Q: What chemical problem does this site pose for a binder?

A: The target, an ASCH domain-containing protein from Lyngbya, sets basic, acidic and aromatic side chains close together across strands, loops and a short helix. A nanobody has to cover that mixed surface without leaving buried polar groups unpartnered. All the structures here are computed rather than measured, and so are the effects of each sequence change.

Q: Here is the target: MVALSFSVFKQKLLSGEKTQTVRTPRKSPIKVGCKLQIYWKQRSPTQSQKLFDAECTKIQSILIDSQQRVYLDNTILSAEEVEHFSQLDGFDNSEDFFDYLGEFEGVVIHWKRLAELRK

And the starting nanobody: QVQLVESGGGLVQAGGSLKVSCAASGRTDDIEYMAWFRQAPGKEREFVSGISILGITKYADSVKGRFTISRDNTKNTVSLQMDSLKPEDTAVYYCAASRSDPYGPYYPGVYDYWGQGTQVTVSS

Co-folded model of the target and the binder:
């Protein structure tokens, strides 16, 4: 079980509007079927909050180069596709997405939120 | 816990070179990302460079081509080789580490551990 911590997009995470995140590759990679804990500011002693449990449904590779070209699974995205991807990742537009991430190499982690079990 | 200790700061002439290092101790086997930030007097702390456990690097535009980050996972150290130094590089340099893959590595708030900093002064 792996925790994913966020410092942005709390409401979009809770609403279900955001179900993916771009991350640096881990030493032990997250794989499809992996159980995830979605945390708000996990390491904050005063603000840490578990938001929900989730399950990884898809993993993609991502590369963002110095010219803001975006590759998903080694396939370049068009400008329109980059704009859409940015919004799926929780940003209002691609400019904000690039400002936040910069040049980047890593993975895109997708999840489905798990329902809480009854007692 | 993890402690980060920086070393290697000092005074250097413009155009010179300097290497700063950061040693991590404690429970270091789950550190996924390490970075350097800097803070000049009266300015906000800013990202300089970062490196993942897998050796993937990132640089602020202002230092690309001049600074080189490296990581030794055996010794749990990260180093920043700073070449072609300019007076505007003068700052306290902080080592930072995250136990999880950071979302938005440019932002100080995503890092779990910080060093006390080392002063780098570049004279004209």
């Amino acid at each position: 079980m792996v925790a994913l911590s966020f410092s942005v997009f709390k409401q979009k995470l809770l609403s279900g509007e955001k179900t993916q995140t771009v991350r640096t590759p881990r030493k032990s990679p997250i794989k499809v079927g992996c159980k995830l804990q979605i945390y708000w500011k996990q390491r904050s002693p005063t603000q840490s909050q578990k938001l929900f449990d989730a399950e990884c449904t898809k993993i993609q590779s991502i590369l963002i180069d110095s010219q803001q070209r975006v590759y998903l699974d080694n396939t370049i995205l068009s400008a329109e596709e980059v704009e859409h991807f940015s919004q799926l990742d929780g940003f209002d537009n691609s400019e904000d997405f690039f400002d936040y991430l910069g040049e980047f190499e890593g993975v895109v982690i997708h999840w489905k939120r798990l329902a809480e079990l009854r007692k | 816990q993890v402690q980060l200790v920086e070393s290697g700061g000092g005074l250097v002439q413009a155009g010179g070179s300097l290497k700063v290092s950061c040693a991590a101790s404690g429970r270091t086997d789950d550190i996924e990302y390490m970075a350097w930030f800097r803070q000049a007097p009266g300015k906000e702390r800013e990202f300089v460079s970062g490196i993942s456990i897998l050796g993937i690097t990132k640089y602020a535009d202002s230092v690309k081509g001049r600074f080189t980050i490296s990581r030794d996972n055996t010794k749990n150290t990260v180093s920043l080789q700073m070449d072609s130094l300019k007076p505007e590089d003068t700052a306290v340099y902080y080592c930072a580490a995250s136990r999880s893959d950071p979302y938005g590595p440019y932002y100080p708030g995503v890092y779990d551990y910080w060093g006390q900093g080392t002063q780098v002064t570049v004279s004209s």

Numbering is sequential along each chain, with no antibody scheme. Every mutation is in the binder, and each step is made on the incumbent, the best design so far.

First come I53D and Y107I. I53 in CDR2 lies against target K27, and Y107 in CDR3 against target Y100. Would the pair likely compromise the binder's hold?

A: Yes, the predicted hold weakens, so the starting design remains the incumbent. The variant has no reliable modelled placement, and neither mutation can be blamed alone.

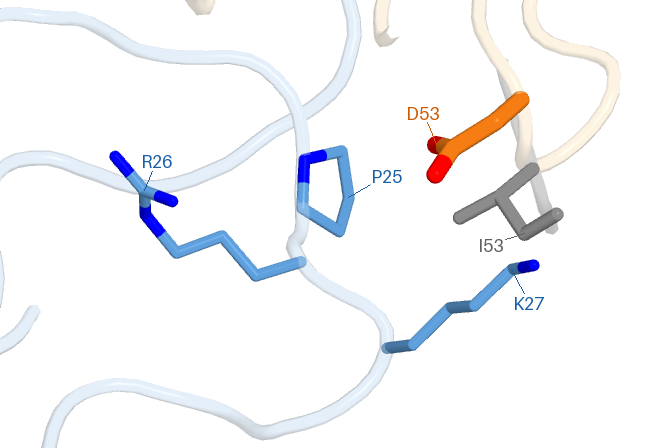
I53D near target P25, R26 and K27, with the old side chain gray, the new one orange and target residues blue. In every panel, a dashed line is a polar contact in that particular model; some don't hold up in repeat predictions, and the text doesn't count them.

Q: Next are R99E and Y103D in CDR3. R99 grazes target R43. Y103 nestles among target F6, V8, F9, V22, R23, F91 and Y100 and hydrogen-bonds to D89. Before I order them, are they predicted to hurt binding?

A: No, they are predicted to help, and both join the incumbent. E99 forms a salt bridge with target R43, replacing a like-charge pairing. D103 touches target F6 and R23 and hydrogen-bonds to S7. Acids plausibly suit these arginines, but this step cannot divide the credit.

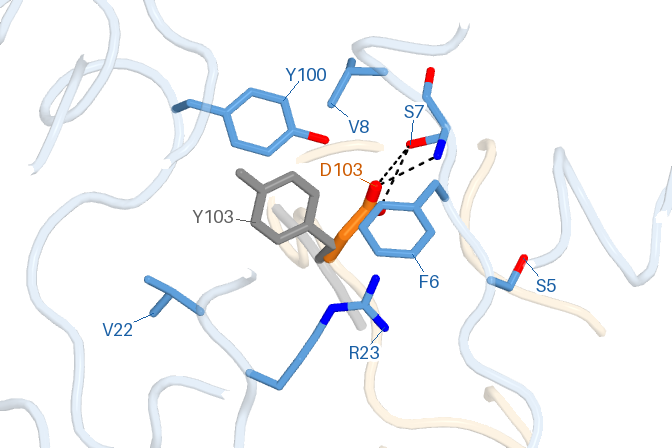
Y103D among target F6, S7, V8, R23 and Y100.

Q: Binder S100 in CDR3 only brushes target S5 and R26. Tell me plainly whether S100T helps or harms.

A: Neither, by prediction, so serine stays. Threonine rests against target S5. Binder P105 gains contact with target F104 while binder D112 loses its salt bridge to R43, for little net effect.

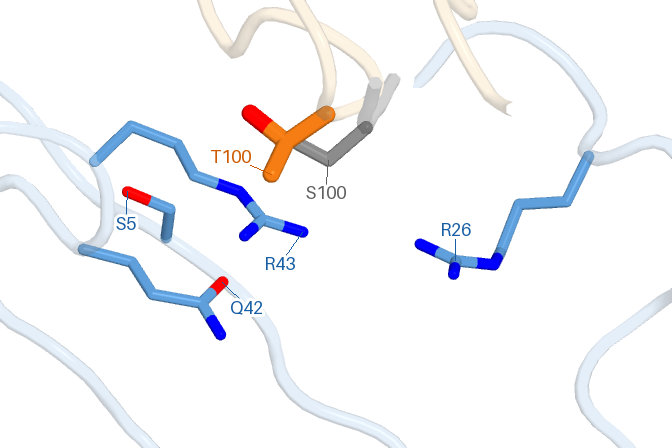
S100T near target S5, R26 and R43.

Q: L54 in CDR2 sits against target P25. What would you expect from L54H?

A: Expect much weaker binding; leucine stays. The variant cannot be placed with confidence, so any reason is tentative, but polar histidine may be a poor partner for proline's nonpolar ring.

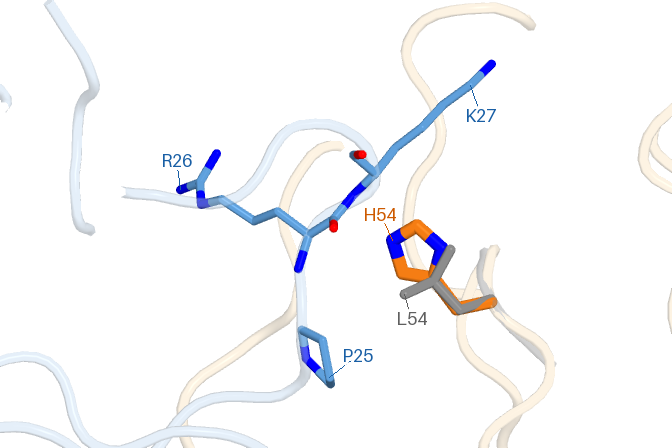
L54H, laid onto the earlier design's pose, near target P25, R26 and K27.

Q: Y106 in CDR3 covers target Y100 and G102. Would Y106R likely compromise the hold?

A: Unlikely; the predicted hold tightens greatly, and R106 joins the incumbent. It hydrogen-bonds to the backbone of target D99 and Y100, near the end of a helix, where free carbonyls probably welcome a positive donor. The P105 gain and D112 loss recur, but they made little difference with S100T.

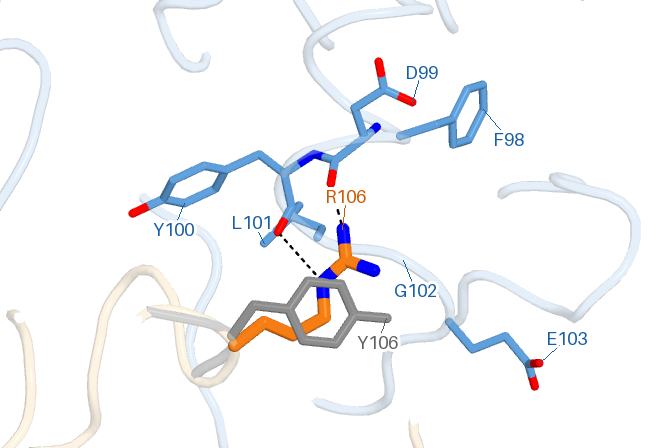
Y106R beside target D99, Y100, L101 and G102.

Q: Binder D103 now touches target F6, S7 and R23, with hydrogen bonds to S7. Before I order the reversion D103Y, does it hurt?

A: Yes, predicted binding suffers, so aspartate stays. Tyrosine recovers its broad hydrophobic contacts and its bond to target D89, and binder D112 regains R43, yet that is not enough. This isolates position 103 and suggests that a small acid beside target R23 is worth more than filling the pocket.

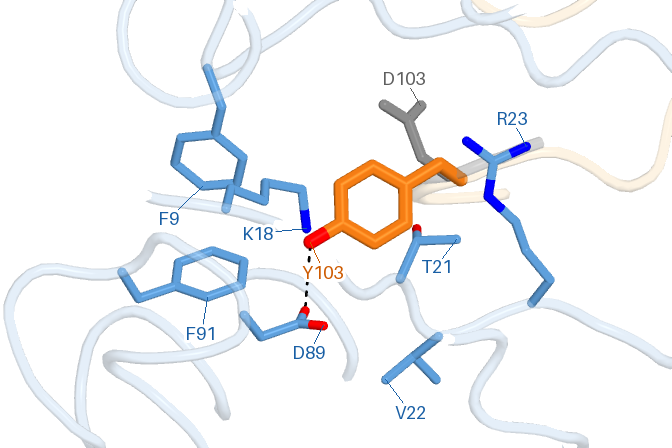
D103Y among target F9, V22, R23, D89 and F91.

Q: Take D103E with Y107G, changing that same aspartate and the tyrosine against target Y100. Plainly, help or harm?

A: Severe harm is predicted, and neither is kept. E103 reaches target K18 and T21 but comes close to the like-charged D89. G107 makes no lasting contact, and binder E32 slips off target R26. Repulsion, the missing ring or a floppier loop could each contribute.

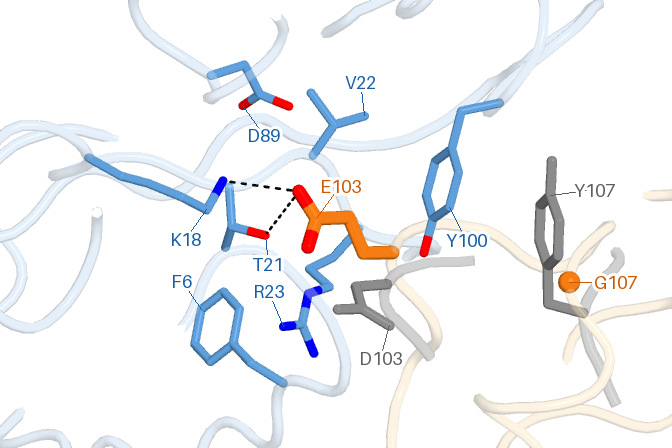
D103E and Y107G with target K18, T21, R23, D89 and Y100.

Q: P102 in CDR3 only skims target R23 and T24. What would you expect from P102V?

A: Expect stronger binding; V102 joins the incumbent. It lies against target T24 and forms a backbone-to-backbone hydrogen bond with it, probably because valine has the amide hydrogen that proline lacks. Binder D103 gives up target F6 and the S7 backbone for a salt bridge with R23 and a hydrogen bond to Y100. Binder S52 also meets target P25.

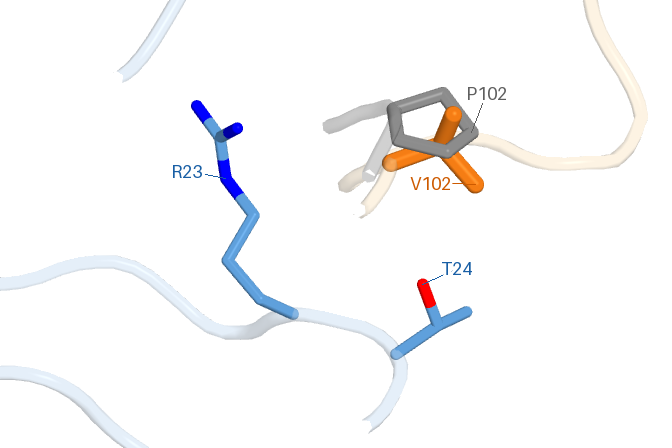
P102V beside target R23 and T24.

Q: I56 in CDR2 contacts target P25 and E105. Would I56M likely compromise the hold?

A: Yes, the modelled hold loosens, so isoleucine stays. Methionine touches the same residues, so the local contacts don't explain it. Farther away, binder D103 loses its salt bridge to target R23, which may matter.

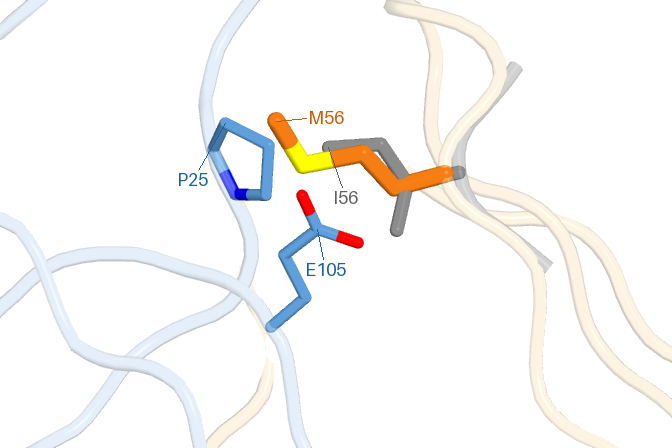
I56M beside target P25 and E105.

Q: G104 in CDR3 hardly reaches target Y100. Before G104P goes on the order sheet, does it hurt?

A: Yes, predicted binding suffers badly, and glycine stays. Proline does meet target Y100, and binder D103 finds T21. But V102 loses its backbone pairing with target T24, D103 its bond to Y100, and S52 its contact with P25. The loop probably needs a shape that glycine allows and proline forbids.

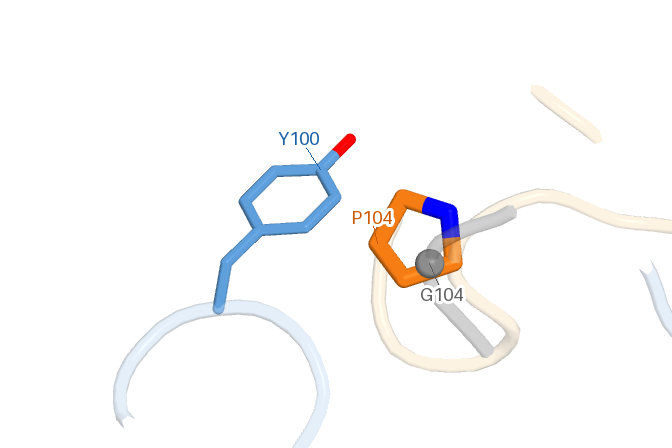
G104P beside target Y100.

Q: Now D101N with D103E. Binder D101 in CDR3 forms salt bridges with target R23 and R26, while D103 pairs with R23 and hydrogen-bonds to Y100. Do they help or harm?

A: They harm predicted binding, so both aspartates stay. N101 hydrogen-bonds to target R23 and T24 but has no charge. E103 again reaches target K18 and T21, close to D89, and binder D112 loses R43. The lost arginine salt bridges are a likely cost, though neither mutation is isolated.

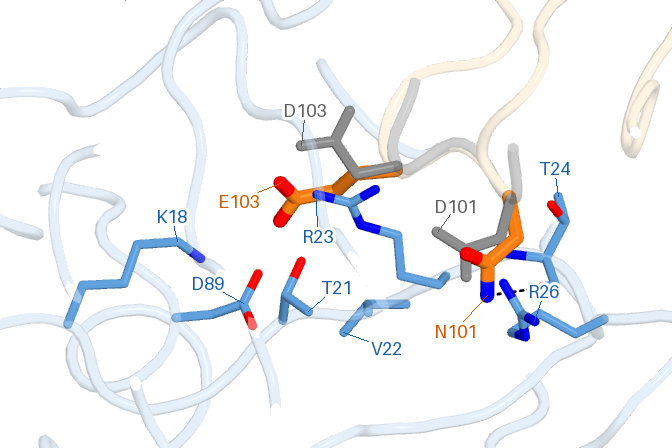
D101N and D103E with target K18, R23, T24, R26 and D89.

Q: E32 in CDR1 lies along target R26 and hydrogen-bonds to the K27 backbone, and D103 still holds target R23 and Y100. What would you expect from E32Q with D103V?

A: Expect far weaker binding; neither is kept. Q32 retains the K27 bond but leaves R26. V103 touches R23 and Y100 without the salt bridge or hydrogen bond. Removing two acids from a basic surface probably explains it, in unknown shares.

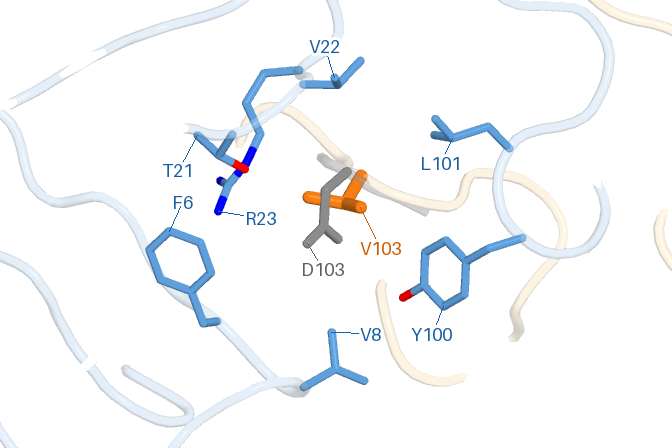
D103V among target F6, V22, R23 and Y100.

Q: Y33 in CDR1 leans on target T24. Would Y33T likely compromise the hold?

A: Yes, the predicted hold is much weaker, and tyrosine stays. Threonine hydrogen-bonds to T24, but that apparently cannot replace the broad face of a ring.

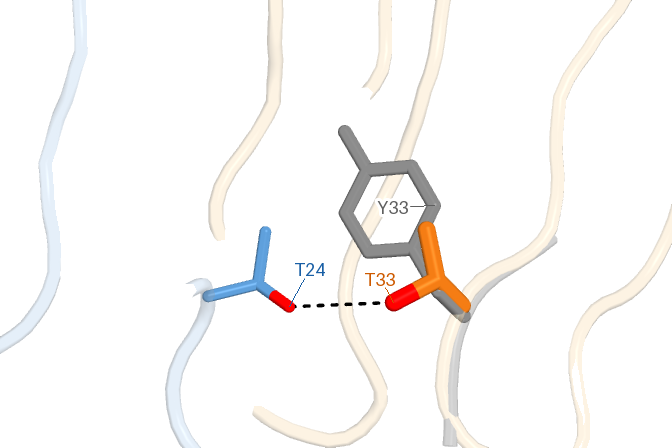
Y33T beside target T24.

Q: I53 touches target K27, and S98 in CDR3 has no consistent target contact. Before I order I53V with S98A, do they hurt?

A: No, the pair is predicted to be essentially neutral, and the incumbent stands. V53 touches target R26 and K27, while A98 remains clear of the target. Valine seems to preserve enough nonpolar contact.

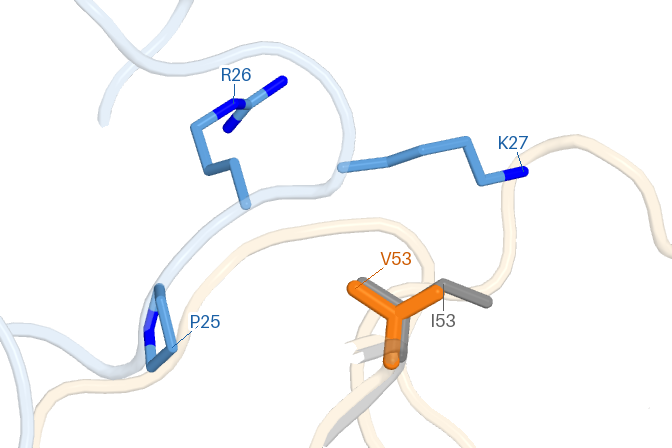
I53V near target P25, R26 and K27.

Q: Back to binder D103, with its bonds to target R23 and Y100. Tell me plainly whether D103W helps or harms.

A: It greatly harms predicted binding, so aspartate stays. Tryptophan spreads over target V8, F9, R23, F91 and Y100 but makes neither polar bond. As with tyrosine, hydrophobic bulk seems a poor trade for the short acid.

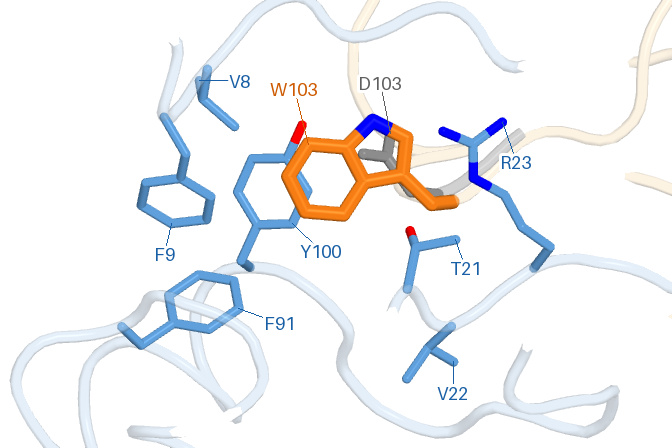
D103W among target V8, F9, R23, F91 and Y100.

Q: K58 in CDR2 hydrogen-bonds to the backbone of target L101 and E103, and V102 pairs with target T24. What would you expect from K58Y with V102I?

A: Expect weaker binding; neither is kept. I102 preserves the T24 bonds, while Y58 shifts to target T24, F104 and the E105 backbone. Binder R106 loses its bond to target Y100, and D112 its bridge to R43. Losing lysine's bonds is a plausible cause, but the larger isoleucine cannot be cleared.

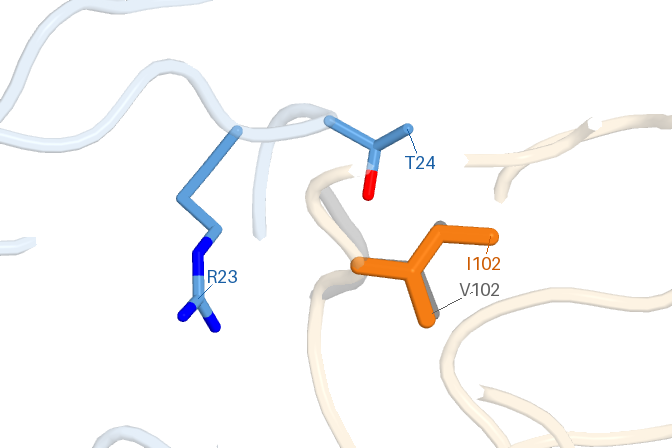
V102I beside target R23 and T24.

Q: Binder Y107 now rests on target Y100 and hydrogen-bonds to the D99 backbone. Would Y107D likely compromise the hold?

A: Unlikely; the predicted hold stays about the same, so tyrosine remains. D107 touches and hydrogen-bonds to target Y100, and binder R106 switches from the Y100 backbone to that of F98. These exchanges seem to balance, so the ring looks dispensable here.

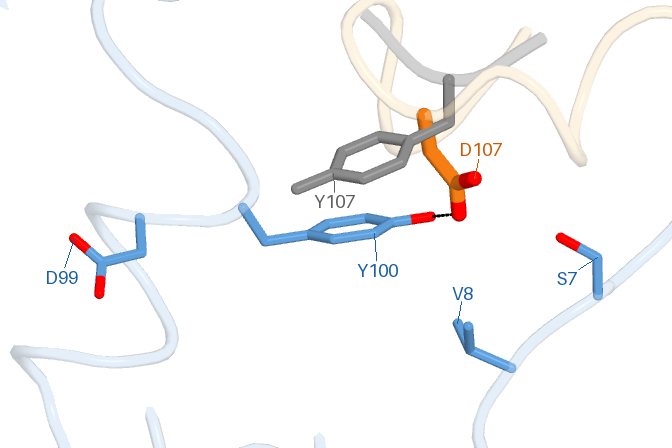
Y107D near target S7, V8, D99 and Y100.

Q: S52 in CDR2 sits against target P25. Before I order S52R, does it hurt?

A: Yes, predicted binding drops sharply, and serine stays. No dependable bound arrangement emerges. A long cation may crowd P25 or be repelled by target R26 and K27, though there are no contacts to confirm either.

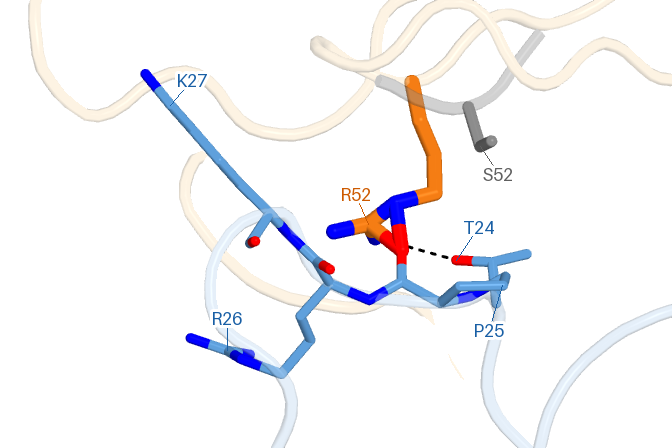
S52R near target T24, P25, R26 and K27.

Q: Which design is best overall?

A: The incumbent carrying R99E, P102V, Y103D and Y106R. It has a confidently modelled interface and is predicted to bind far better than the start: QVQLVESGGGLVQAGGSLKVSCAASGRTDDIEYMAWFRQAPGKEREFVSGISILGITKYADSVKGRFTISRDNTKNTVSLQMDSLKPEDTAVYYCAASESDVDGPRYPGVYDYWGQGTQVTVSS

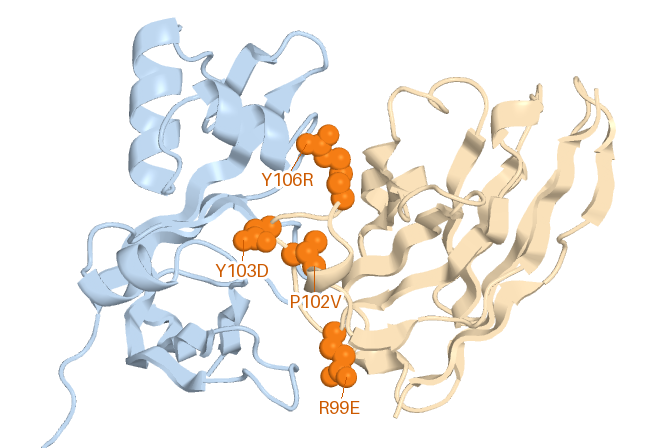
The final complex, with the target pale blue, the binder pale orange and side chains that differ from the start as orange spheres.

Q: What does this target want from a binder?

A: The predictions favor acids facing its arginines: binder D103 at R23, D101 at R23 and R26, and E99 and D112 at R43, although only position 103 is changed in isolation. They also favor satisfying exposed target backbone, with binder V102 pairing with T24, R106 bonding to D99 and Y100, and probably K58 to L101 and E103. Around target T24 and P25, they favor an aromatic at binder position 33, a small residue at 52, and leucine and isoleucine at 54 and 56. Binder positions 100 and 107 look more tolerant.

They disfavor large aromatics at binder position 103, proline at 102 or 104, histidine at 54, arginine at 52, and stripping acids from the side that faces the target's basic loop.